A binder for this HEPN domain-containing protein from Hyphomicrobiales faced a problem of mixed chemistry. The site lay mostly along a helix, where greasy side chains that are best buried sat beside polar groups that give up their water at a cost. Structures and outcomes alike were computed rather than measured, with each verdict on binding drawn from an assessment of the predicted interface.

Target sequence: MTKPAAIEMPQPLGNFAHELFERAAEYLEAFAILADDARPKRYYASYFLLVHALELFLKSYLAAKGEPKVTIRRLGHELKDIFTLCEKLGIPAAAELKSFTLHMQEMNRDHDFRYPSGYNLNVPRPTECIRTVDALREAIFPIVNSAALIAQLNFAADTHHLKGKKIVWSD

Starting minibinder: MDEDIKRLARAFVEEVKASGKLVEALANAAKYLQNLVSDEQYAEFERLMREDDFAGLDALIDRLSDPFTYYQKLHIAVLIVMLNQ

The two are predicted to dock like this:
């Protein structure tokens, strides 16, 4: 057993929300780069990143609103279920986000962005995808940012007596 | 970036004030900085803030110049805004 120089603590939920948000933003940026490339043959790869960005933005909102990590993980990749819970928590999303999310869920129903399916995918144009997911990002950013700041301030207070010790997340 | 950090810090402080939690949040922000820097660096920060020595504060931040993450800089800005209320 390695001598633990570190204290294990649960990650603050608002910090997790921030990490999900940052990862989602990375995936949206990657989608935009691939979609703007003159080589459109990356169709499946780019839309896989977009769907994952959408999932992580929505999950970041759930974490920011206080949903436990275990609940968020149990939702898996089910965009419809994830969005339904976001609606219950009052997500400030544009009206078209619901139909967009359900459309992406339907297009990815059989993991069509991951595995060959034999079907032609009917997906929104990249510019529409970027506009829709970026509008979601902008709408939830103040909520996620505030939750992250509060979590970090509370964590600093809770761990002040542990200054100089390494902390790792138990969850 | 610096102007974005200041804007976000002011918005957050206004939110905290509106919730009636400014005193608690100030104490927590002070602990955040104390955790990030040495006791001597924190004492110097406090002195510079009490003396309104903003040139000295800029120099201190420069000397601490391990790259603070965006979020660490935001927290420091939050503390500065709170202390200037």
């Amino acid at each position: 057993m390695t001598k633990p120089a570190a204290i294990e603590m649960p990650q603050p939920l608002g910090n997790f929300a921030h990490e999900l948000f940052e990862r989602a933003a990375e995936y949206l940026e990657a989608f935009a780069i691939l979609a703007d490339d003159a080589r459109p043959k990356r169709y499946y790869a780019s839309y896989f990143l977009l769907v994952h960005a959408l999932e992580l933005f929505l999950k970041s909102y759930l974490a920011a609103k206080g949903e436990p990590k275990v609940t968020i993980r149990r939702l898996g990749h089910e965009l419809k279920d994830i969005f339904t819970l976001c609606e219950k928590l009052g997500i400030p999303a544009a009206a078209e986000l619901k139909s967009f999310t359900l459309h992406m869920q339907e297009m990815n129903r059989d993991h069509d962005f991951r595995y060959p399916s034999g079907y032609n995918l009917n997906v929104p144009r990249p510019t529409e995808c970027i506009r829709t997911v970026d509008a979601l990002r902008e709408a939830i950013f103040p909520i996620v940012n505030s939750a992250a700041l509060i979590a970090q301030l509370n964590f600093a207070a809770d761990t002040h007596h542990l200054k100089g010790k390494k902390i790792v997340w138990s969850d | 970036m610096d102007e974005d950090i200041k804007r976000l810090a002011r918005a957050f402080v206004e939110e905290v004030k509106a919730s009636g939690k400014l005193v608690e949040a100030l104490a927590n922000a002070a602990k955040y900085l104390q955790n990030l820097v040495s006791d001597e660096q924190y004492a110097e920060f406090e002195r510079l803030m009490r003396e309104d020595d903003f040139a000295g504060l800029d120099a201190l931040i420069d000397r601490l110049s391990d790259p603070f993450t965006y979020y660490q800089k935001l927290h420091i800005a939050v503390l500065i805004v709170m202390l200037n209320q």

Below, His18 and all residues numbered above 140 belong to the target, and the rest to the binder. Binder helices 1 and 5 faced the stretch from Phe141 to Leu153, while helix 2 ran from Leu153 toward the loop residues His160 and Lys163. Each trial mutated the incumbent, the best design up to that point.

## Trial 1: Positions 31 and 75

Lys31Ala with His75Val gave a far poorer predicted binder. Lys31, in helix 2, had rested against Ala157 and His160, and His75, in helix 5, against Leu149, Gln152 and Leu153. Both side chains shrank, and the variant could not be placed reliably on the target. This trial alone could not apportion the blame.

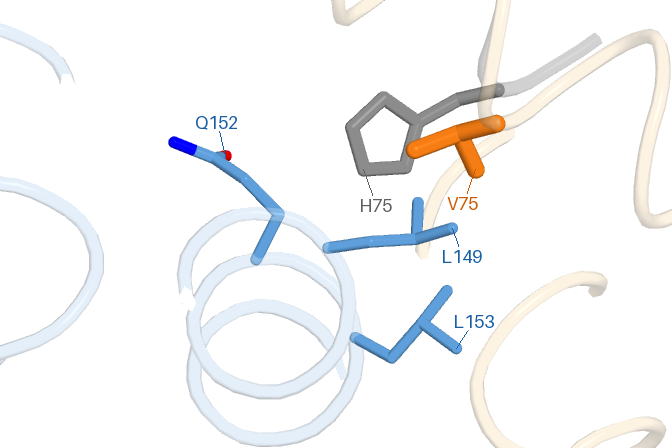
His75Val near target Leu149, Gln152 and Leu153, with the old side chain gray, the new one orange and target residues blue. The close-ups each come from a single predicted structure, whose polar contacts are dashed; the text follows the consensus of the predictions, so the two can differ.

## Trial 2: Positions 28 and 32

Asn28His and Tyr32Phe together were predicted to weaken binding greatly. In helix 2, Asn28 had hydrogen-bonded to Asn154 while touching Leu153 and Ala157, and Tyr32 had covered Ala156. No dependable binding mode emerged. A ring replacing the compact amide, or the missing tyrosine hydroxyl, could have been responsible.

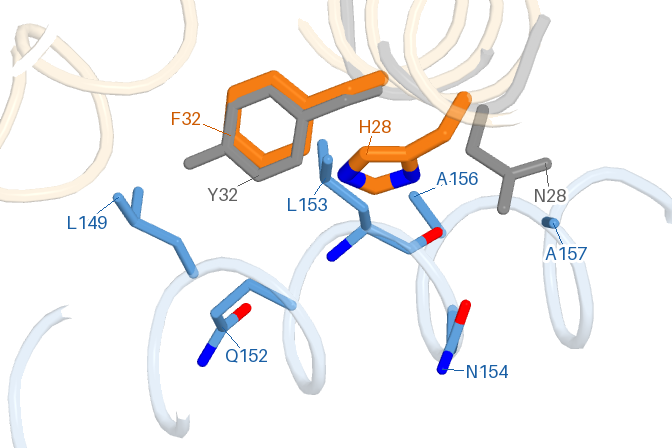
Asn28His and Tyr32Phe, laid onto the incumbent's pose, near target Leu153, Asn154, Ala156 and Ala157.

## Trial 3: Position 31

Lys31Ala alone came out far behind in the prediction, again without a credible placement, and so sufficed to explain trial 1. Lysine's methylene chain can serve as a nonpolar surface, and a methyl group presumably could not reach across Ala157 and His160 in the same way.

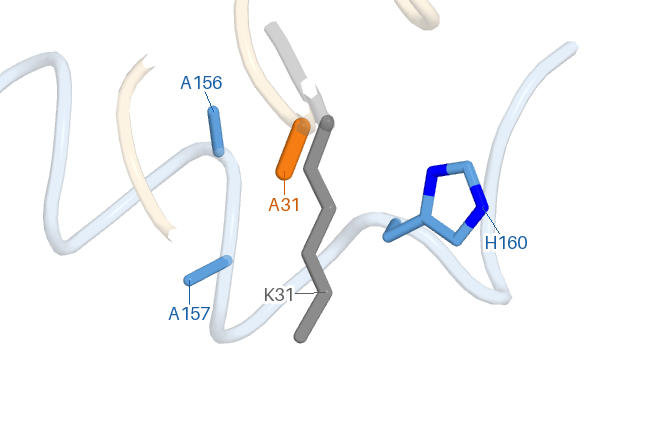
Lys31Ala beside target Ala156, Ala157 and His160.

## Trial 4: Positions 8, 25 and 75

Leu8Val, Ala25Ile and His75Val brought a predicted gain and were carried forward. In helix 1, Val8 only grazed Phe141, where leucine had packed. Ile25, in helix 2, brushed Leu153 as alanine had, and Val75 kept only Leu153 of the histidine's partners. Elsewhere, Tyr32 reached Gln152 and Tyr71 gained a hydrogen bond to His18. The helices may have settled more favorably, but no single mutation could be credited.

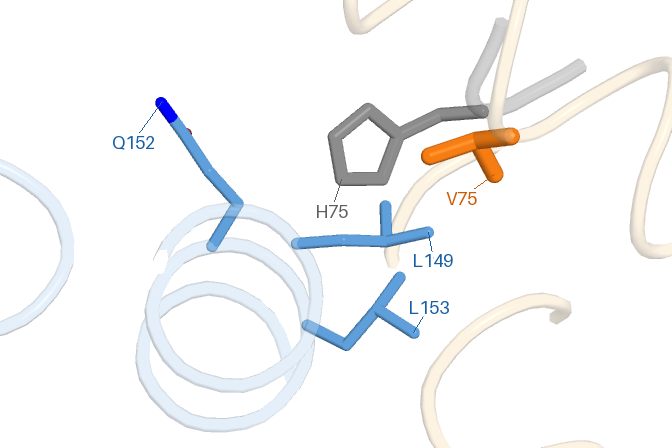
His75Val beside target Leu149, Gln152 and Leu153.

## Trial 5: Positions 25, 29 and 71

With Ile25Tyr, Ala29Met and Tyr71Asn, predicted binding was much weaker. Tyr71, in helix 5, had lain against Ala148 and Leu149 and hydrogen-bonded to His18 and Asn145, while positions 25 and 29 had skimmed Leu153. The variant's placement was uncertain. Lost nonpolar cover at 71 and crowding around Leu153 were both plausible causes.

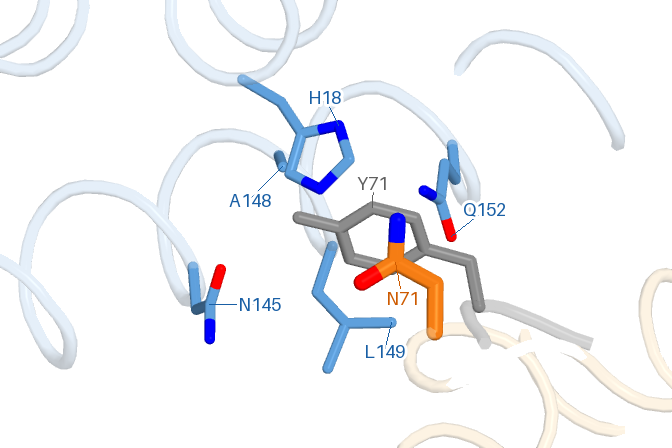
Tyr71Asn among target His18, Asn145, Ala148, Leu149 and Gln152.

## Trial 6: Positions 15 and 32

Glu15Thr plus Tyr32Phe produced a large predicted loss. Glu15, in helix 1, had hydrogen-bonded to Ser146, whereas the shorter threonine made no lasting contact. Phe32 retained Gln152 and Ala156 but lost Leu153, against which Ile25 now packed. The broken hydrogen bond was a reasonable suspect, though Tyr32Phe had also featured in trial 2.

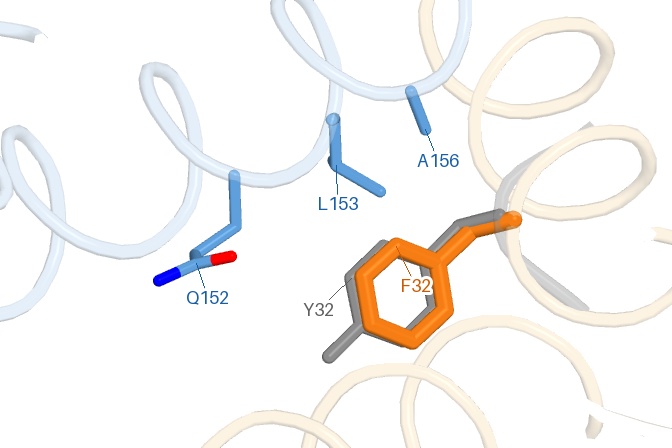
Tyr32Phe beside target Gln152, Leu153 and Ala156.

## Trial 7: Position 71

Tyr71Met was a better predicted binder and became the incumbent. Methionine gave up the hydrogen bonds to His18 and Asn145 and the contact with Ala148, but packed against His18, Leu149 and Gln152. Ile25 also settled onto Leu153. A flexible, nonpolar chain apparently fitted here well enough to outweigh the polar bonds of a rigid ring.

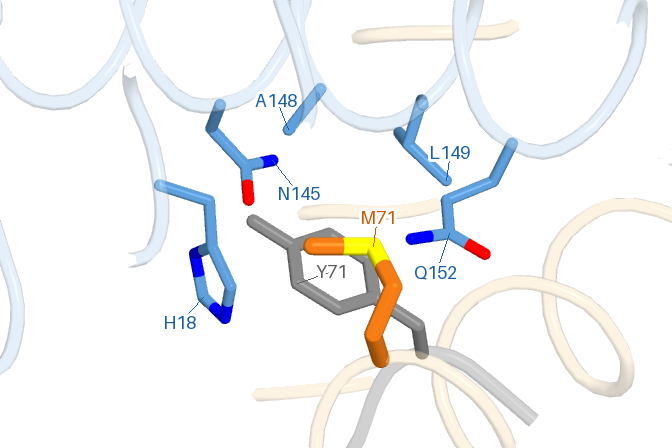
Tyr71Met among target His18, Asn145, Ala148, Leu149 and Gln152.

## Trial 8: Positions 25, 31 and 34

The combination of Ile25Tyr, Lys31Tyr and Gln34Val fell behind in the prediction. The tyrosines touched more of the target, adding Ile150 and Ala156 respectively. Val34, however, could not reproduce the hydrogen bond from Gln34 to His160. Asn35 also lost its bonds to His160 and the Ala156 backbone, and the backbone links from positions 34 and 37 to Lys163 disappeared. Extra packing seemingly did not repay the damage to this polar network.

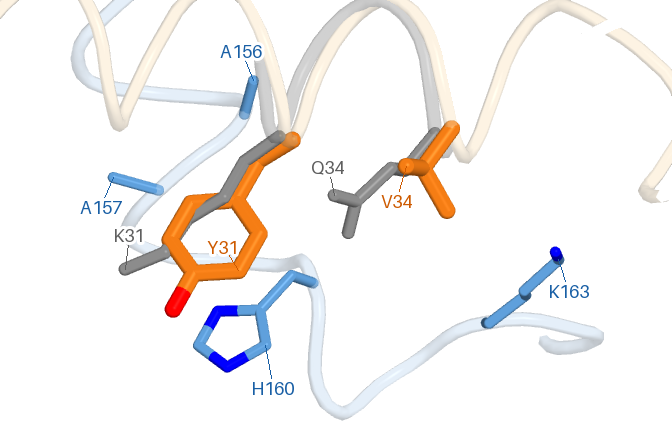
Lys31Tyr and Gln34Val near target Ala156, Ala157, His160 and Lys163.

## Trial 9: Position 31

Lys31Arg was predicted to weaken binding. Arginine kept both the positive charge and the packing against Ala157 and His160, so the contacts did not explain the loss. Its broad guanidinium group may have fitted less well than lysine's slender tip.

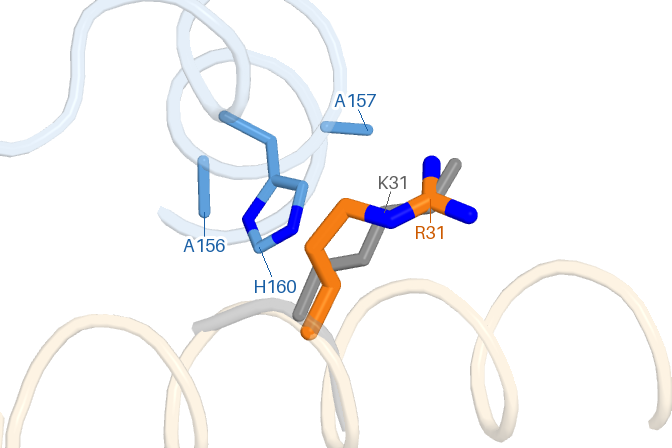
Lys31Arg beside target Ala156, Ala157 and His160.

## Trial 10: Positions 31 and 32

Predicted binding dropped sharply with Lys31Gly and Tyr32Gln. Gly31 made no stable contact, and Gln32 touched only Ala156. Nearby, Asn28 lost its bond to Asn154 and Gln34 its bond to His160, although helix 5 picked up some packing. Helix 2 appeared to have loosened, consistent with the lost bulk and glycine's low helical propensity.

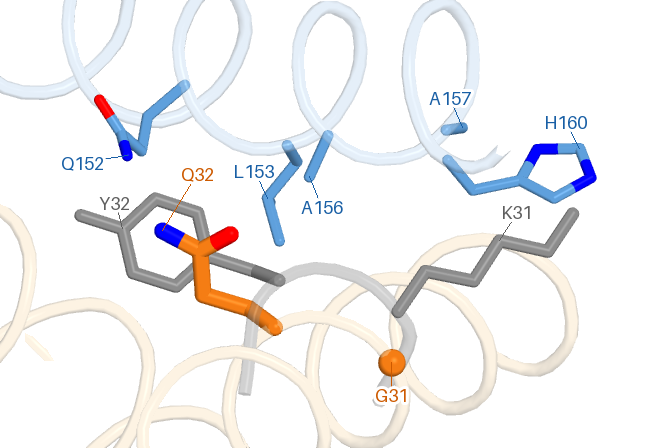
Lys31Gly and Tyr32Gln near target Gln152, Leu153, Ala156, Ala157 and His160.

## Trial 11: Positions 8, 12 and 31

Val8Leu, Phe12Leu and Lys31Leu made a much poorer predicted binder, whose position on the target was unresolved. Val8 had by now packed against Phe141, and Phe12, in helix 1, had spanned Ser146, Leu149, Ile150 and Leu153. Leucine had been accommodated at 8 in the starting design, so suspicion fell mainly on the lost ring and the lost lysine.

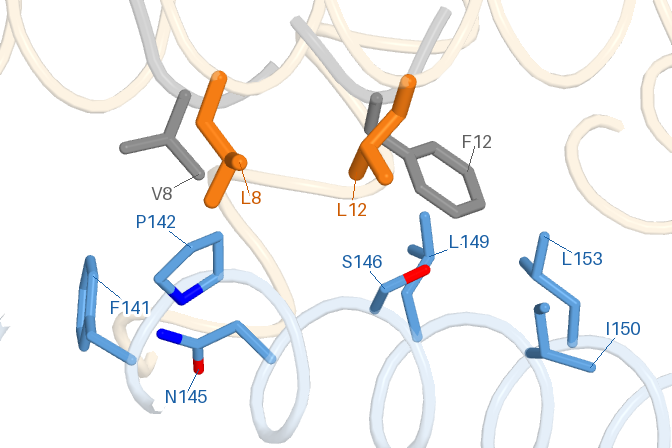
Phe12Leu and Val8Leu near target Phe141, Ser146, Leu149, Ile150 and Leu153.

## Trial 12: Positions 25 and 67

Ile25Gln with Pro67Asp came out ahead in the prediction, and both were kept. Gln25 preserved the packing on Leu153 and added a hydrogen bond to Asn154, its nonpolar stem and amide tip suiting that boundary. Position 67, in helix 4, had no persistent target contact before or after. The new bond was the more visible explanation, but an indirect effect of Asp67 remained possible.

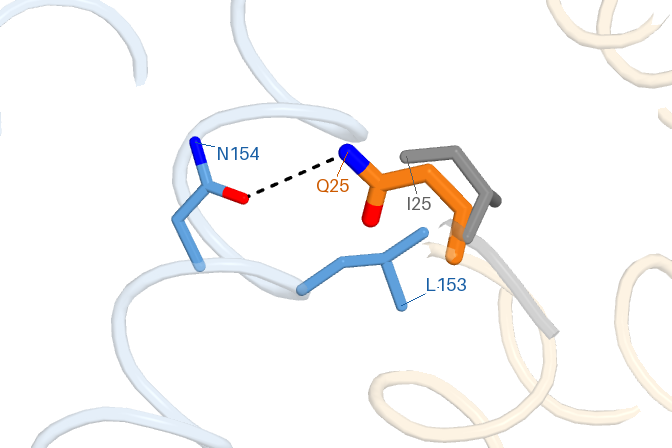
Ile25Gln beside target Leu153 and Asn154.

## Trial 13: Position 74

Leu74Gln left predicted binding essentially unchanged and was not adopted. In helix 5, glutamine traded leucine's packing on Leu149 for a hydrogen bond to Asn145, while Val75 lost touch with Leu153 and Val78 with Leu149. The polar gain and nonpolar losses may have cancelled.

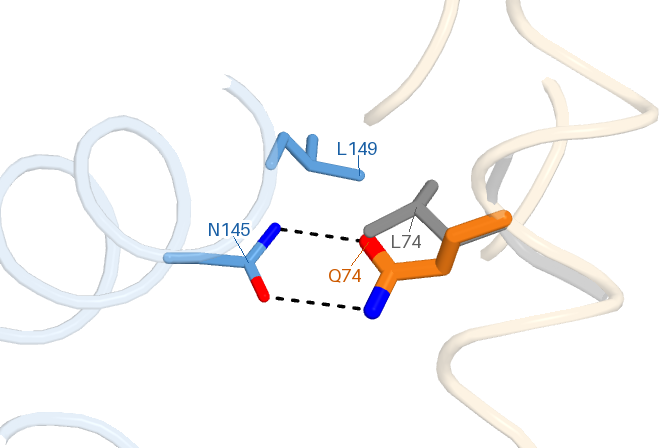
Leu74Gln beside target Asn145 and Leu149.

## Trial 14: Positions 12, 74 and 78

A large predicted loss followed Phe12Leu, Leu74Met and Val78Ile. Met74 and Ile78 still met Leu149, but Leu12 kept only that residue of the phenylalanine's broad footprint. Val8 also left Phe141, and Asn35 lost its bond to the Ala156 backbone. The missing ring was the likeliest cause, though it was never tested alone.

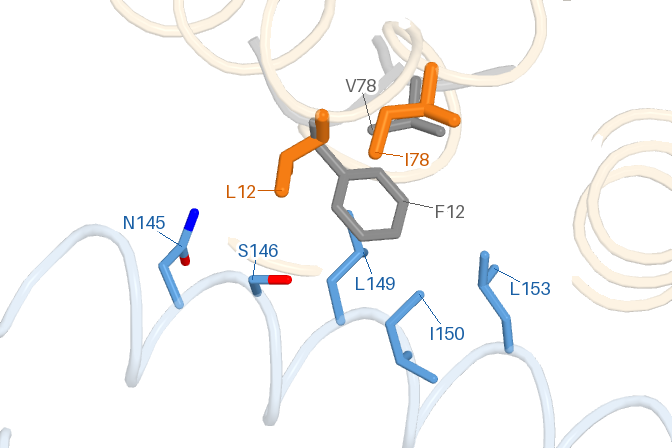
Phe12Leu and Val78Ile near target Ser146, Leu149, Ile150 and Leu153.

## Trial 15: Positions 15, 31 and 35

Glu15Gln, Lys31Leu and Asn35Glu were predicted to weaken binding severely, and no trustworthy complex emerged. The mutations altered the partner of Ser146, the chain lying over Ala157, and the amide bonded to His160 and Ala156. Unlike asparagine, a charged glutamate cannot donate a hydrogen bond to a backbone carbonyl, but any of the three could have contributed.

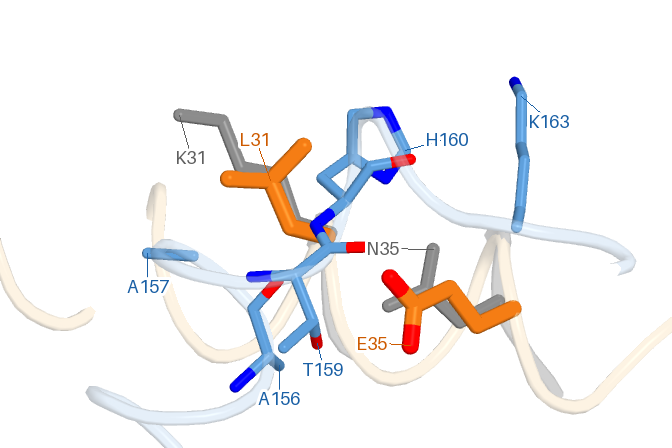
Asn35Glu and Lys31Leu, laid onto the incumbent's pose, near target Ala156, Ala157, His160 and Lys163.

## Trial 16: Positions 28 and 32

Asn28Phe and Tyr32Ile finished far behind in the prediction, with no convincing placement. Phenylalanine could not replace the hydrogen bond from Asn28 to Asn154, and branched isoleucine was probably a poor stand-in for the flat ring over Gln152 and Ala156. As in trial 2, the two effects were inseparable.

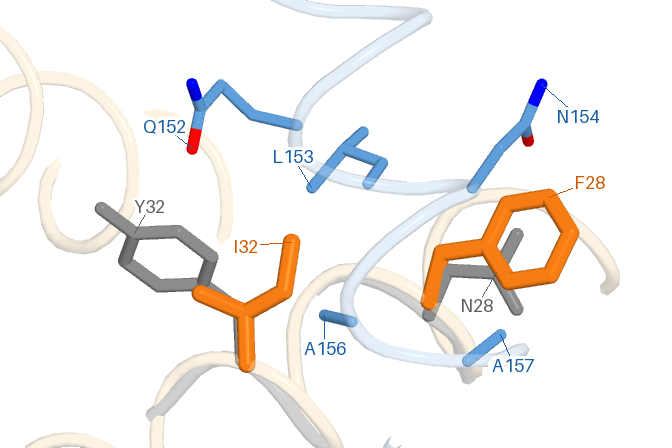
Asn28Phe and Tyr32Ile, laid onto the incumbent's pose, near target Gln152, Leu153, Asn154, Ala156 and Ala157.

## What the site favored

The best design was that of trial 12, which differed from the start by Leu8Val, Ala25Gln, Pro67Asp, Tyr71Met and His75Val. It was a far better predicted binder, with a confidently modelled interface.

Final sequence: MDEDIKRVARAFVEEVKASGKLVEQLANAAKYLQNLVSDEQYAEFERLMREDDFAGLDALIDRLSDDFTYMQKLVIAVLIVMLNQ

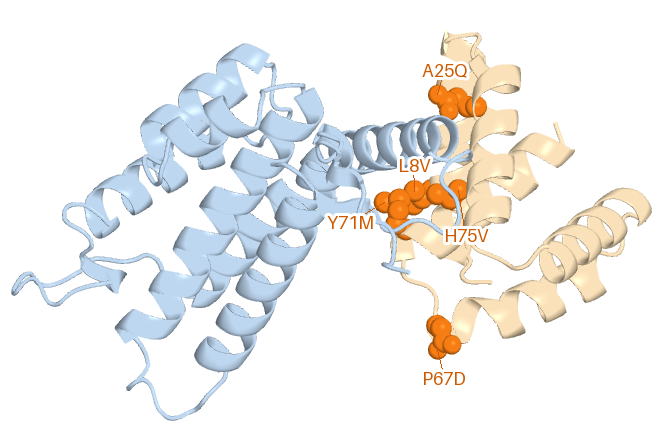
The final complex, with the target pale blue, the binder pale orange and side chains that differ from the start as orange spheres.

The predictions favored nonpolar cover around the target's Leu149, Ile150 and Leu153: an aromatic ring at binder position 12, flexible methionine at 71, and aliphatic residues at 75 and 78, with Val8 against Phe141. Position 74 accepted leucine or glutamine. Around this patch they favored matched polar groups, with Glu15 for Ser146, amides at 25 and 28 for Asn154, and amides at 34 and 35 for His160. Helix 2 did best with Lys31 across Ala157 and His160 and Tyr32 over Ala156.

The clearest change to avoid was replacing Lys31, since even arginine weakened predicted binding. The predictions also disfavored shrinking Phe12, putting rings at 28, and replacing Glu15, Tyr32, Gln34 or Asn35, although that evidence came only from combined mutations.